# A nanobody against bacterial thioredoxin

The target, bacterial thioredoxin: MMFFKKKKAKVKAVELTDANFDDIVMAENRPMLIDFWAPWCGPCKVMGPIVDELARELEATAFVAKINVDQNPKLSQHFQIRSIPTFLLVHNQQVVQRFQGMVPKPQLKQLLEELAAHAPVEDEEE

The starting nanobody, numbered sequentially along the chain: QVQLVESGGGLVQVGGSLRLSCVVSGSLFSLSGMGWYRQAPGKRREMVADINYLGSTNYAGSVKGRFTISRDNAKKTSYLQMNNVKPEDTGVYYCRLGLVREYWGQGTQVTVSS

The two are predicted to dock like this:
Amino acid sequence: MMFFKKKKAKVKAVELTDANFDDIVMAENRPMLIDFWAPWCGPCKVMGPIVDELARELEATAFVAKINVDQNPKLSQHFQIRSIPTFLLVHNQQVVQRFQGMVPKPQLKQLLEELAAHAPVEDEEE
Amino acid sequence: QVQLVESGGGLVQVGGSLRLSCVVSGSLFSLSGMGWYRQAPGKRREMVADINYLGSTNYAGSVKGRFTISRDNAKKTSYLQMNNVKPEDTGVYYCRLGLVREYWGQGTQVTVSS
């Protein structure tokens, strides 16, 4: 617990904002998971630590991020976020899947790993 | 770096048709909304049509039923099909790509001749 979790506890989901979204996403080639959340949202509080675990576990193969909808109205409006949590799964700069509500960690992890196995950056796989 | 290049403008007779294209370079296309705006001399740039990342469209009242916006994510291209054009459709047409920031093309001239 102590050794492994201390090293992994420093890796968290990246905070995306109205100010940094375009630049960060433009530079990112890994499959992405984006969690739209807010501090007042009960289910979001349950999912938050799970999303951070995914960020640690998949650091080499996926980009895991979150967007606070209260602080980022342009992103929320652009992506048509009508309920939270909402998760976007992004591959090759396309939204390949959208989930409303809580999603089991194993499902999110499997989807990200499957997308990473088909990485588009090289003509060799991925 | 995001760049937008419009094409397909030119001279068209009243009642005719024209198809504008906007090719986008860069990696943001499929996540972004696309739009077409136009500006006649001495007027403000005005929205003509937009299409969000999910494919939902909106049109200015003056073009509804005559113009169609579409997108091809594989080709990173937005289209504006202009049918039954009128003299008031004359202007410079600008492609817009928008997420949080807005990116604009250089414009393509459309001139509707009587």

Every statement about binding here rests on predicted structures, and neither structures nor outcomes were measured.

## The target's helices and the neighbouring strand

The first design combined L28A in the binder's CDR1 with L99Y in CDR3, and predicted affinity decreased sharply. L28 had rested against the target's D22 and M26, whereas alanine only grazed V25 and Q93. Y99 kept the target's F21 and H78 and reached D22, but lost F79, which the binder's L31 now touched. Either swap could have been responsible, and the starting sequence remained the template, the best design so far.

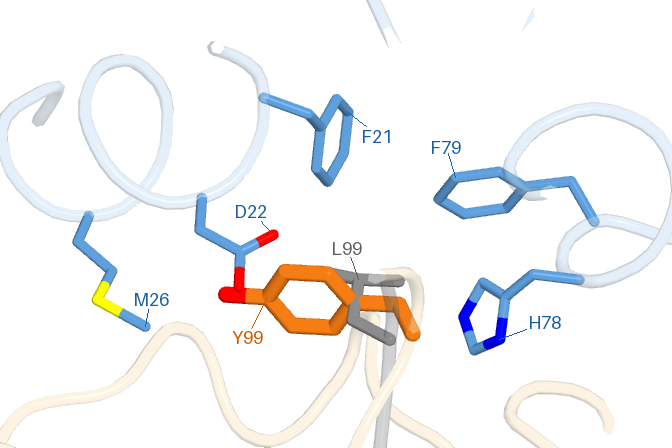
L99Y beside target F21, D22, M26, H78 and F79, with the old side chain gray, the new one orange and the target's residues blue. Dashes in these pictures mark polar contacts in a single prediction; the text follows the consensus of the predictions, so the two can differ.

L99N alone also underperformed badly in silico. Asparagine hydrogen-bonded to the target's D22 and stayed against H78, but left F21 and F79, while the binder's R101 lost its backbone hydrogen bond to D22. A new polar contact apparently could not replace leucine's fit against the aromatic rings.

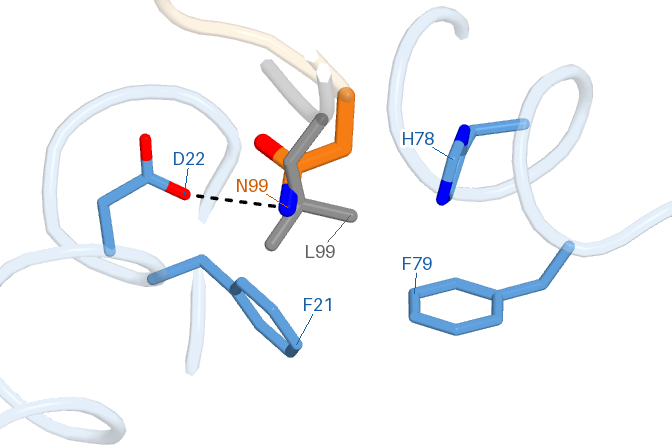
L99N with target F21, D22, H78 and F79.

With Y53R in CDR2, the nanobody was expected to be a much weaker binder. Tyrosine had lain against the target's F79 and V95, hydrogen-bonding to R98 and the F79 backbone. The arginine variant could not be placed reliably; losing the ring and bringing a positive charge near R98 were plausible causes.

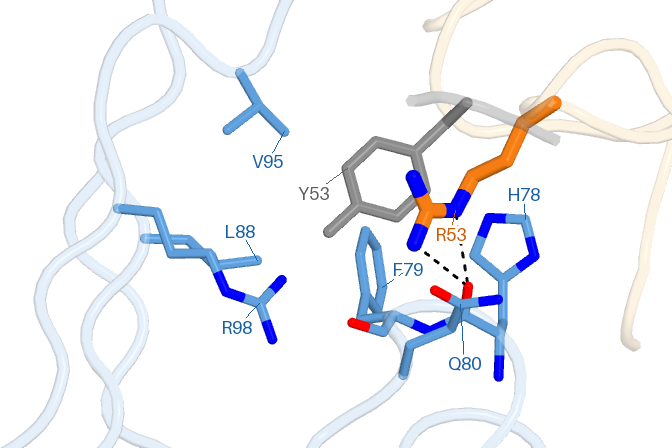
Y53R with target H78, F79, Q80, L88, V95 and R98.

Pairing S30L in CDR1 with G98S in CDR3 increased predicted affinity. Leucine met the target's Q94 as serine had, and the binder's S98, like glycine, only brushed H78. Elsewhere, the backbone of binder V100 gained a hydrogen bond to target D22, while Y53 lost its bond to the F79 backbone. A small loop adjustment may have helped, but neither swap could be credited alone. Both entered the template.

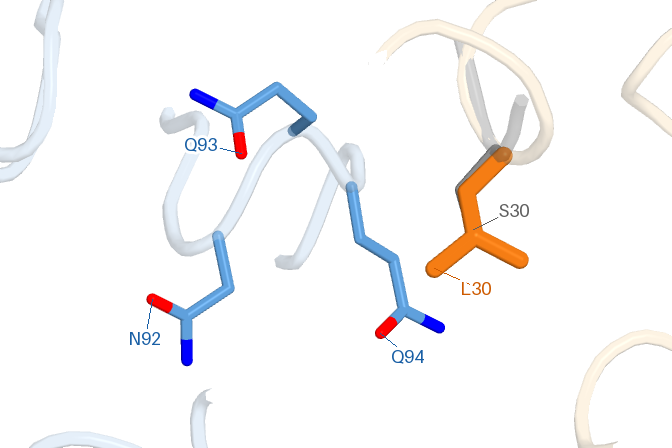
S30L with target N92, Q93 and Q94.

Y53H underperformed this new template in silico. Tyrosine had spanned the target's H78, F79 and V95, but histidine reached only H78. Its smaller, more polar ring probably covered too little of this surface between helix and strand.

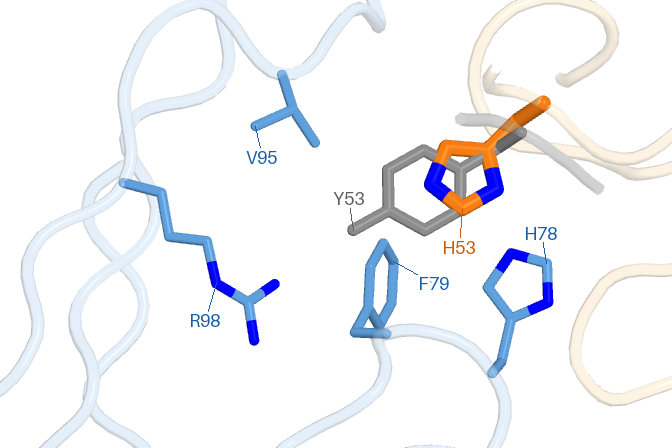
Y53H with target H78, F79, V95 and R98.

## CDR1 between H78 and Q94

Predicted affinity decreased steeply when L30Y and L31Y were made together. The binder's L30 had touched target Q94, and L31 had nestled among F79, Q93 and Q94 with its backbone hydrogen-bonded to H78. No dependable binding pose emerged for the tyrosines. Crowding was possible, though the effect of each swap was unresolved.

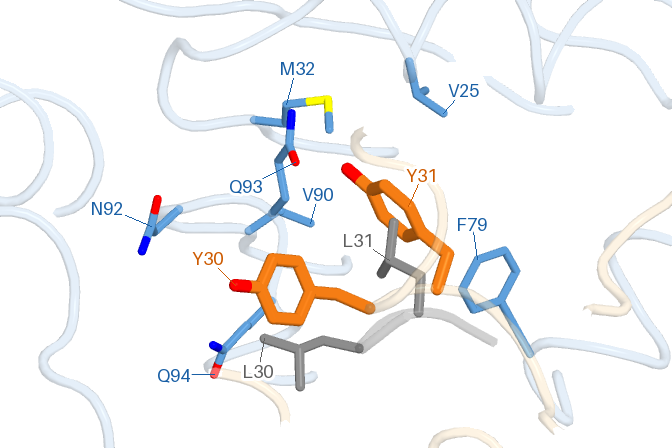
L31Y and L30Y with target V25, M32, F79, V90, N92, Q93 and Q94.

L31R by itself was expected to make a far weaker binder. The leucine's contacts gave way to an uncertain pose. A long, charged side chain may have been hard to accommodate where a compact hydrophobic one had sat beside the target's F79.

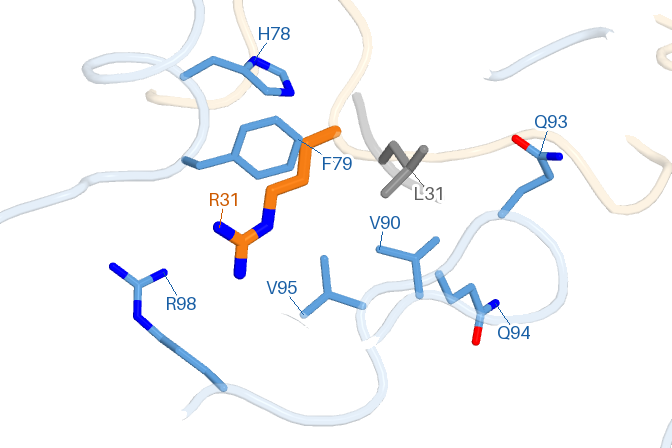
L31R with target H78, F79, V90, Q93, Q94, V95 and R98.

S32T, which added just a methyl group to CDR1, underperformed by a wide margin in silico. Both residues only skimmed the target's H78, so direct contacts did not explain the result. Nearby, the binder's S27, L28 and L30 gained contacts, while L31 lost target Q94 and V100 lost K74. Threonine's branch may have displaced the loop.

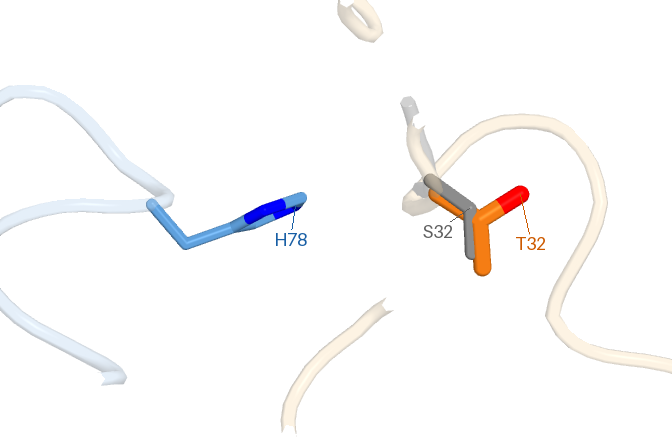
S32T with target H78.

## Around D22 and H78

L99K brought a large decrease in predicted affinity. Leucine had fitted against the target's F21, D22 and H78, whereas the lysine variant had no trustworthy pose. Although acidic D22 was close, the site seemed to need leucine's hydrophobic shape more than a complementary charge.

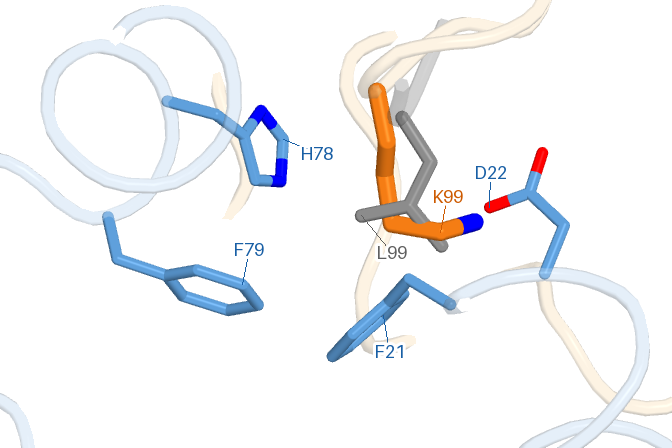
L99K with target F21, D22, H78 and F79.

The design carrying R101L in CDR3 was expected to be a weaker binder. Leucine preserved the backbone hydrogen bond and the packing at the target's D22, but could not form arginine's salt bridge with D23. That lost charge pair was the likeliest cause.

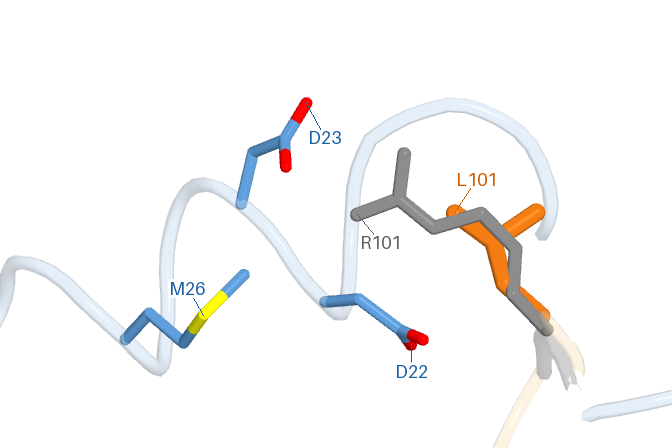
R101L with target D22, D23 and M26.

L99F fell far short of the template in silico. Phenylalanine was hydrophobic like the leucine it replaced, yet the model could not settle on how it bound. Together with the other swaps here, this suggested that the space by the target's F21 and H78 suited a branched aliphatic chain better than a broad, rigid ring.

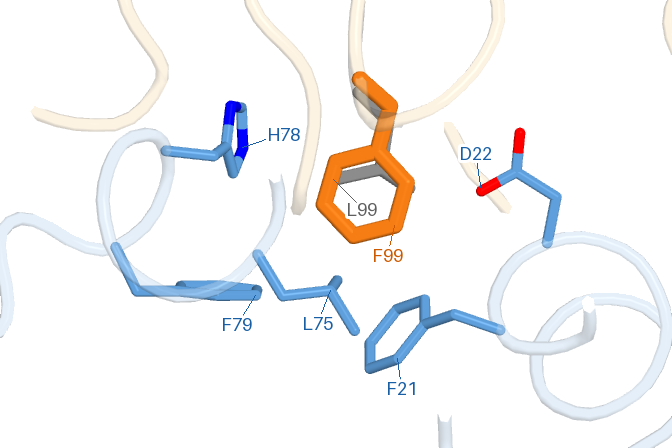
L99F with target F21, D22, L75, H78 and F79.

S32A left predicted affinity essentially unchanged, and the template kept its serine. Alanine made the same glancing contact with the target's H78. The hydroxyl therefore appeared dispensable, and the contrast with threonine pointed to small size as the requirement.

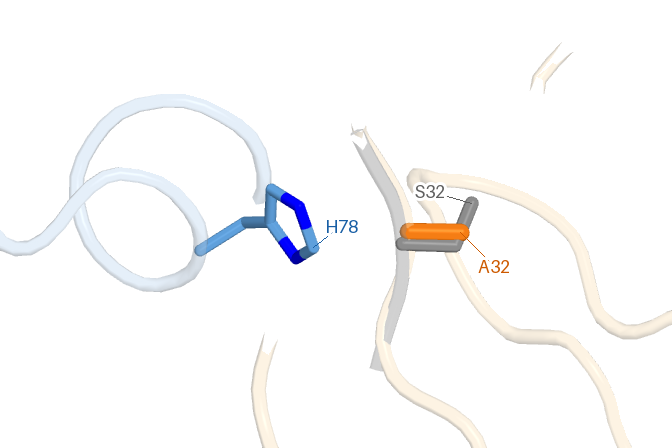
S32A with target H78.

With V100K in CDR3, predicted affinity decreased greatly. Valine had sat among the target's D18, F21, K74 and L75, its backbone bonded to D22. The lysine variant could not be positioned with confidence, perhaps because the side chain was too long for this site or was repelled by K74.

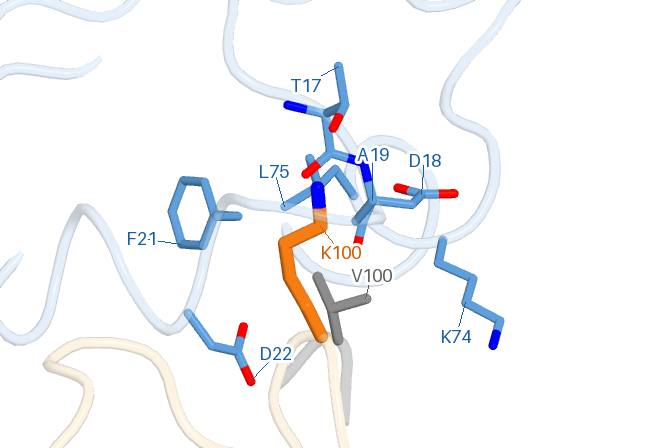
V100K laid onto the earlier design's pose, with target T17, D18, A19, F21, D22, K74 and L75.

V100S outperformed the template in silico. Serine gave up the target's F21 and K74, but retained D18, L75 and the backbone bond to D22. It also formed new hydrogen bonds to D22 and to the backbone of D18. A short hydrogen-bond donor seemed well matched to this acidic corner, even though the binder's R101 lost some packing against D22. S100 joined the template.

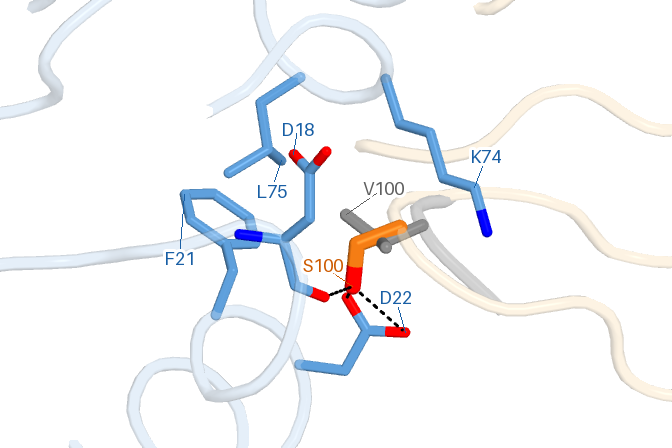
V100S with target D18, F21, D22, K74 and L75.

## The strand edge and the M26 rim

Y53F decreased predicted affinity. Phenylalanine stayed against the target's H78 and F79, but lost V95 and the hydrogen bond that tyrosine made to R98 in this template. As the residues differ only by a hydroxyl, that group probably helped hold the ring toward the strand.

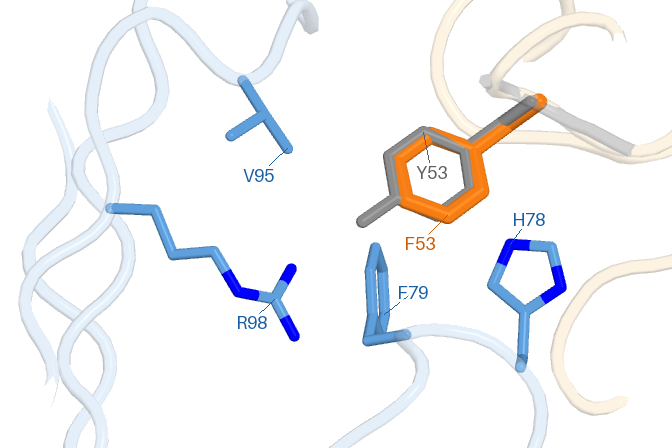
Y53F with target H78, F79, V95 and R98.

L31F was also expected to yield a weaker binder. The ring kept the target's Q93 and the backbone bond to H78, left Q94, and reached V25, M32, F79, V90 and V95. These added hydrophobic contacts did not explain the decline. Fitting the larger ring may have carried a cost in strain.

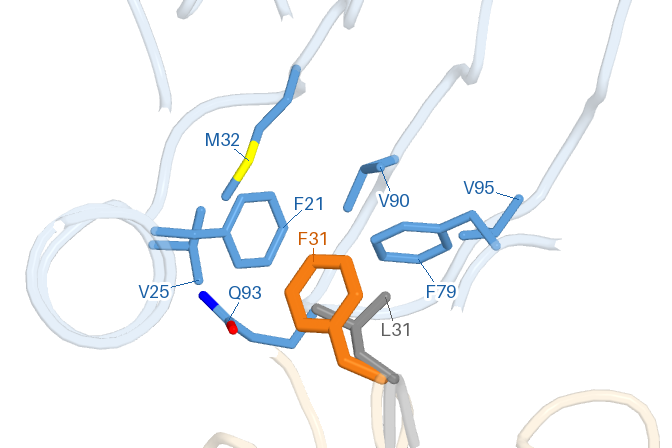
L31F with target F21, V25, M32, F79, V90, Q93 and V95.

L30H performed about as well as the template in silico, and leucine was retained. Histidine leaned against the target's Q94, as leucine and serine had before it. This position apparently accepted quite different side chains.

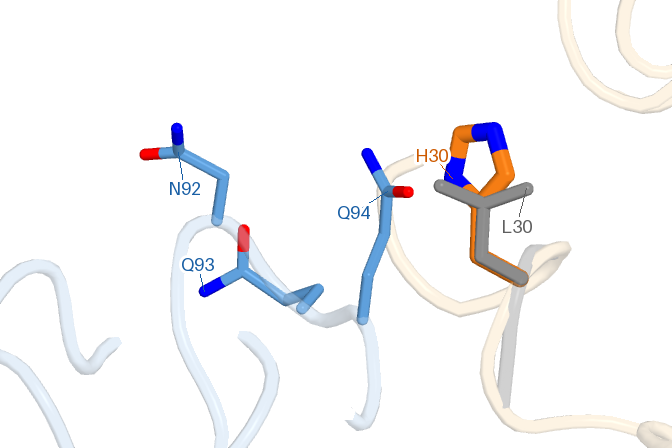
L30H with target N92, Q93 and Q94.

S27N in CDR1 increased predicted affinity. In the template, serine had touched only the target's Q93. Asparagine kept that contact, lay against M26 and hydrogen-bonded to its backbone, a bond that serine had made in the starting design. The longer amide probably reached it more readily, and the swap was carried forward.

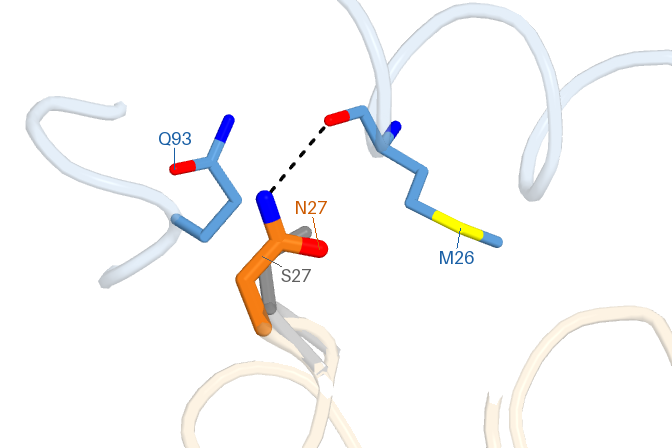
S27N with target M26 and Q93.

## The assembled interface

The best design overall combined S27N, S30L, G98S and V100S. It had a confidently modelled interface and far outperformed the starting nanobody in silico.

Its sequence: QVQLVESGGGLVQVGGSLRLSCVVSGNLFLLSGMGWYRQAPGKRREMVADINYLGSTNYAGSVKGRFTISRDNAKKTSYLQMNNVKPEDTGVYYCRLSLSREYWGQGTQVTVSS

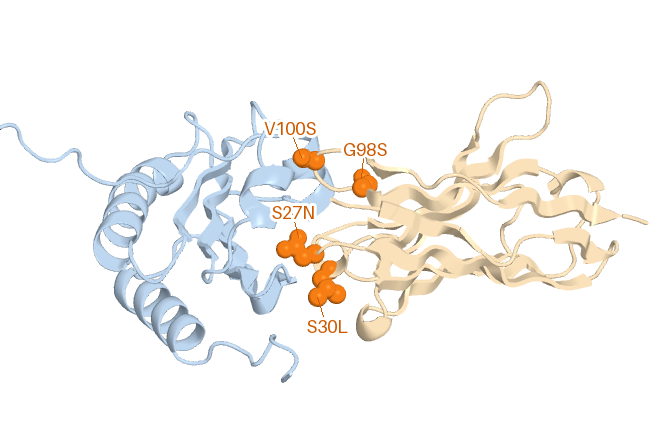
The whole final complex, with the target pale blue, the binder pale orange and the side chains that differ from the start as orange spheres.

## What this thioredoxin wants from a binder

The predictions favored closely fitted side chains around the target's F21, H78 and F79. Leucine was preferred at binder positions 99 and 31, where every replacement tried scored as a weaker predicted binder. Position 53 called for tyrosine, with its ring against H78, F79 and V95 and its hydroxyl available to R98.

At the target's acidic patch, D18, D22 and D23, the predictions favored a short hydrogen-bond donor at binder position 100 and arginine at 101. The binder's Y103 also hydrogen-bonded to D22 in the final model. At the rim, asparagine at position 27 suited the backbone of target M26, with binder L28 resting alongside, although L28 was never tested alone. Position 32 needed to stay as small as serine or alanine, while position 30 was tolerant. S98 was supported only in combination with L30.

The predictions disfavored long, positively charged side chains at binder positions 31, 53, 99 and 100, aromatic rings in place of L31 or L99, threonine at 32, and loss of the salt bridge from R101. Additional contacts alone did not ensure higher predicted affinity; size, shape and well-placed hydrogen bonds appeared to matter more.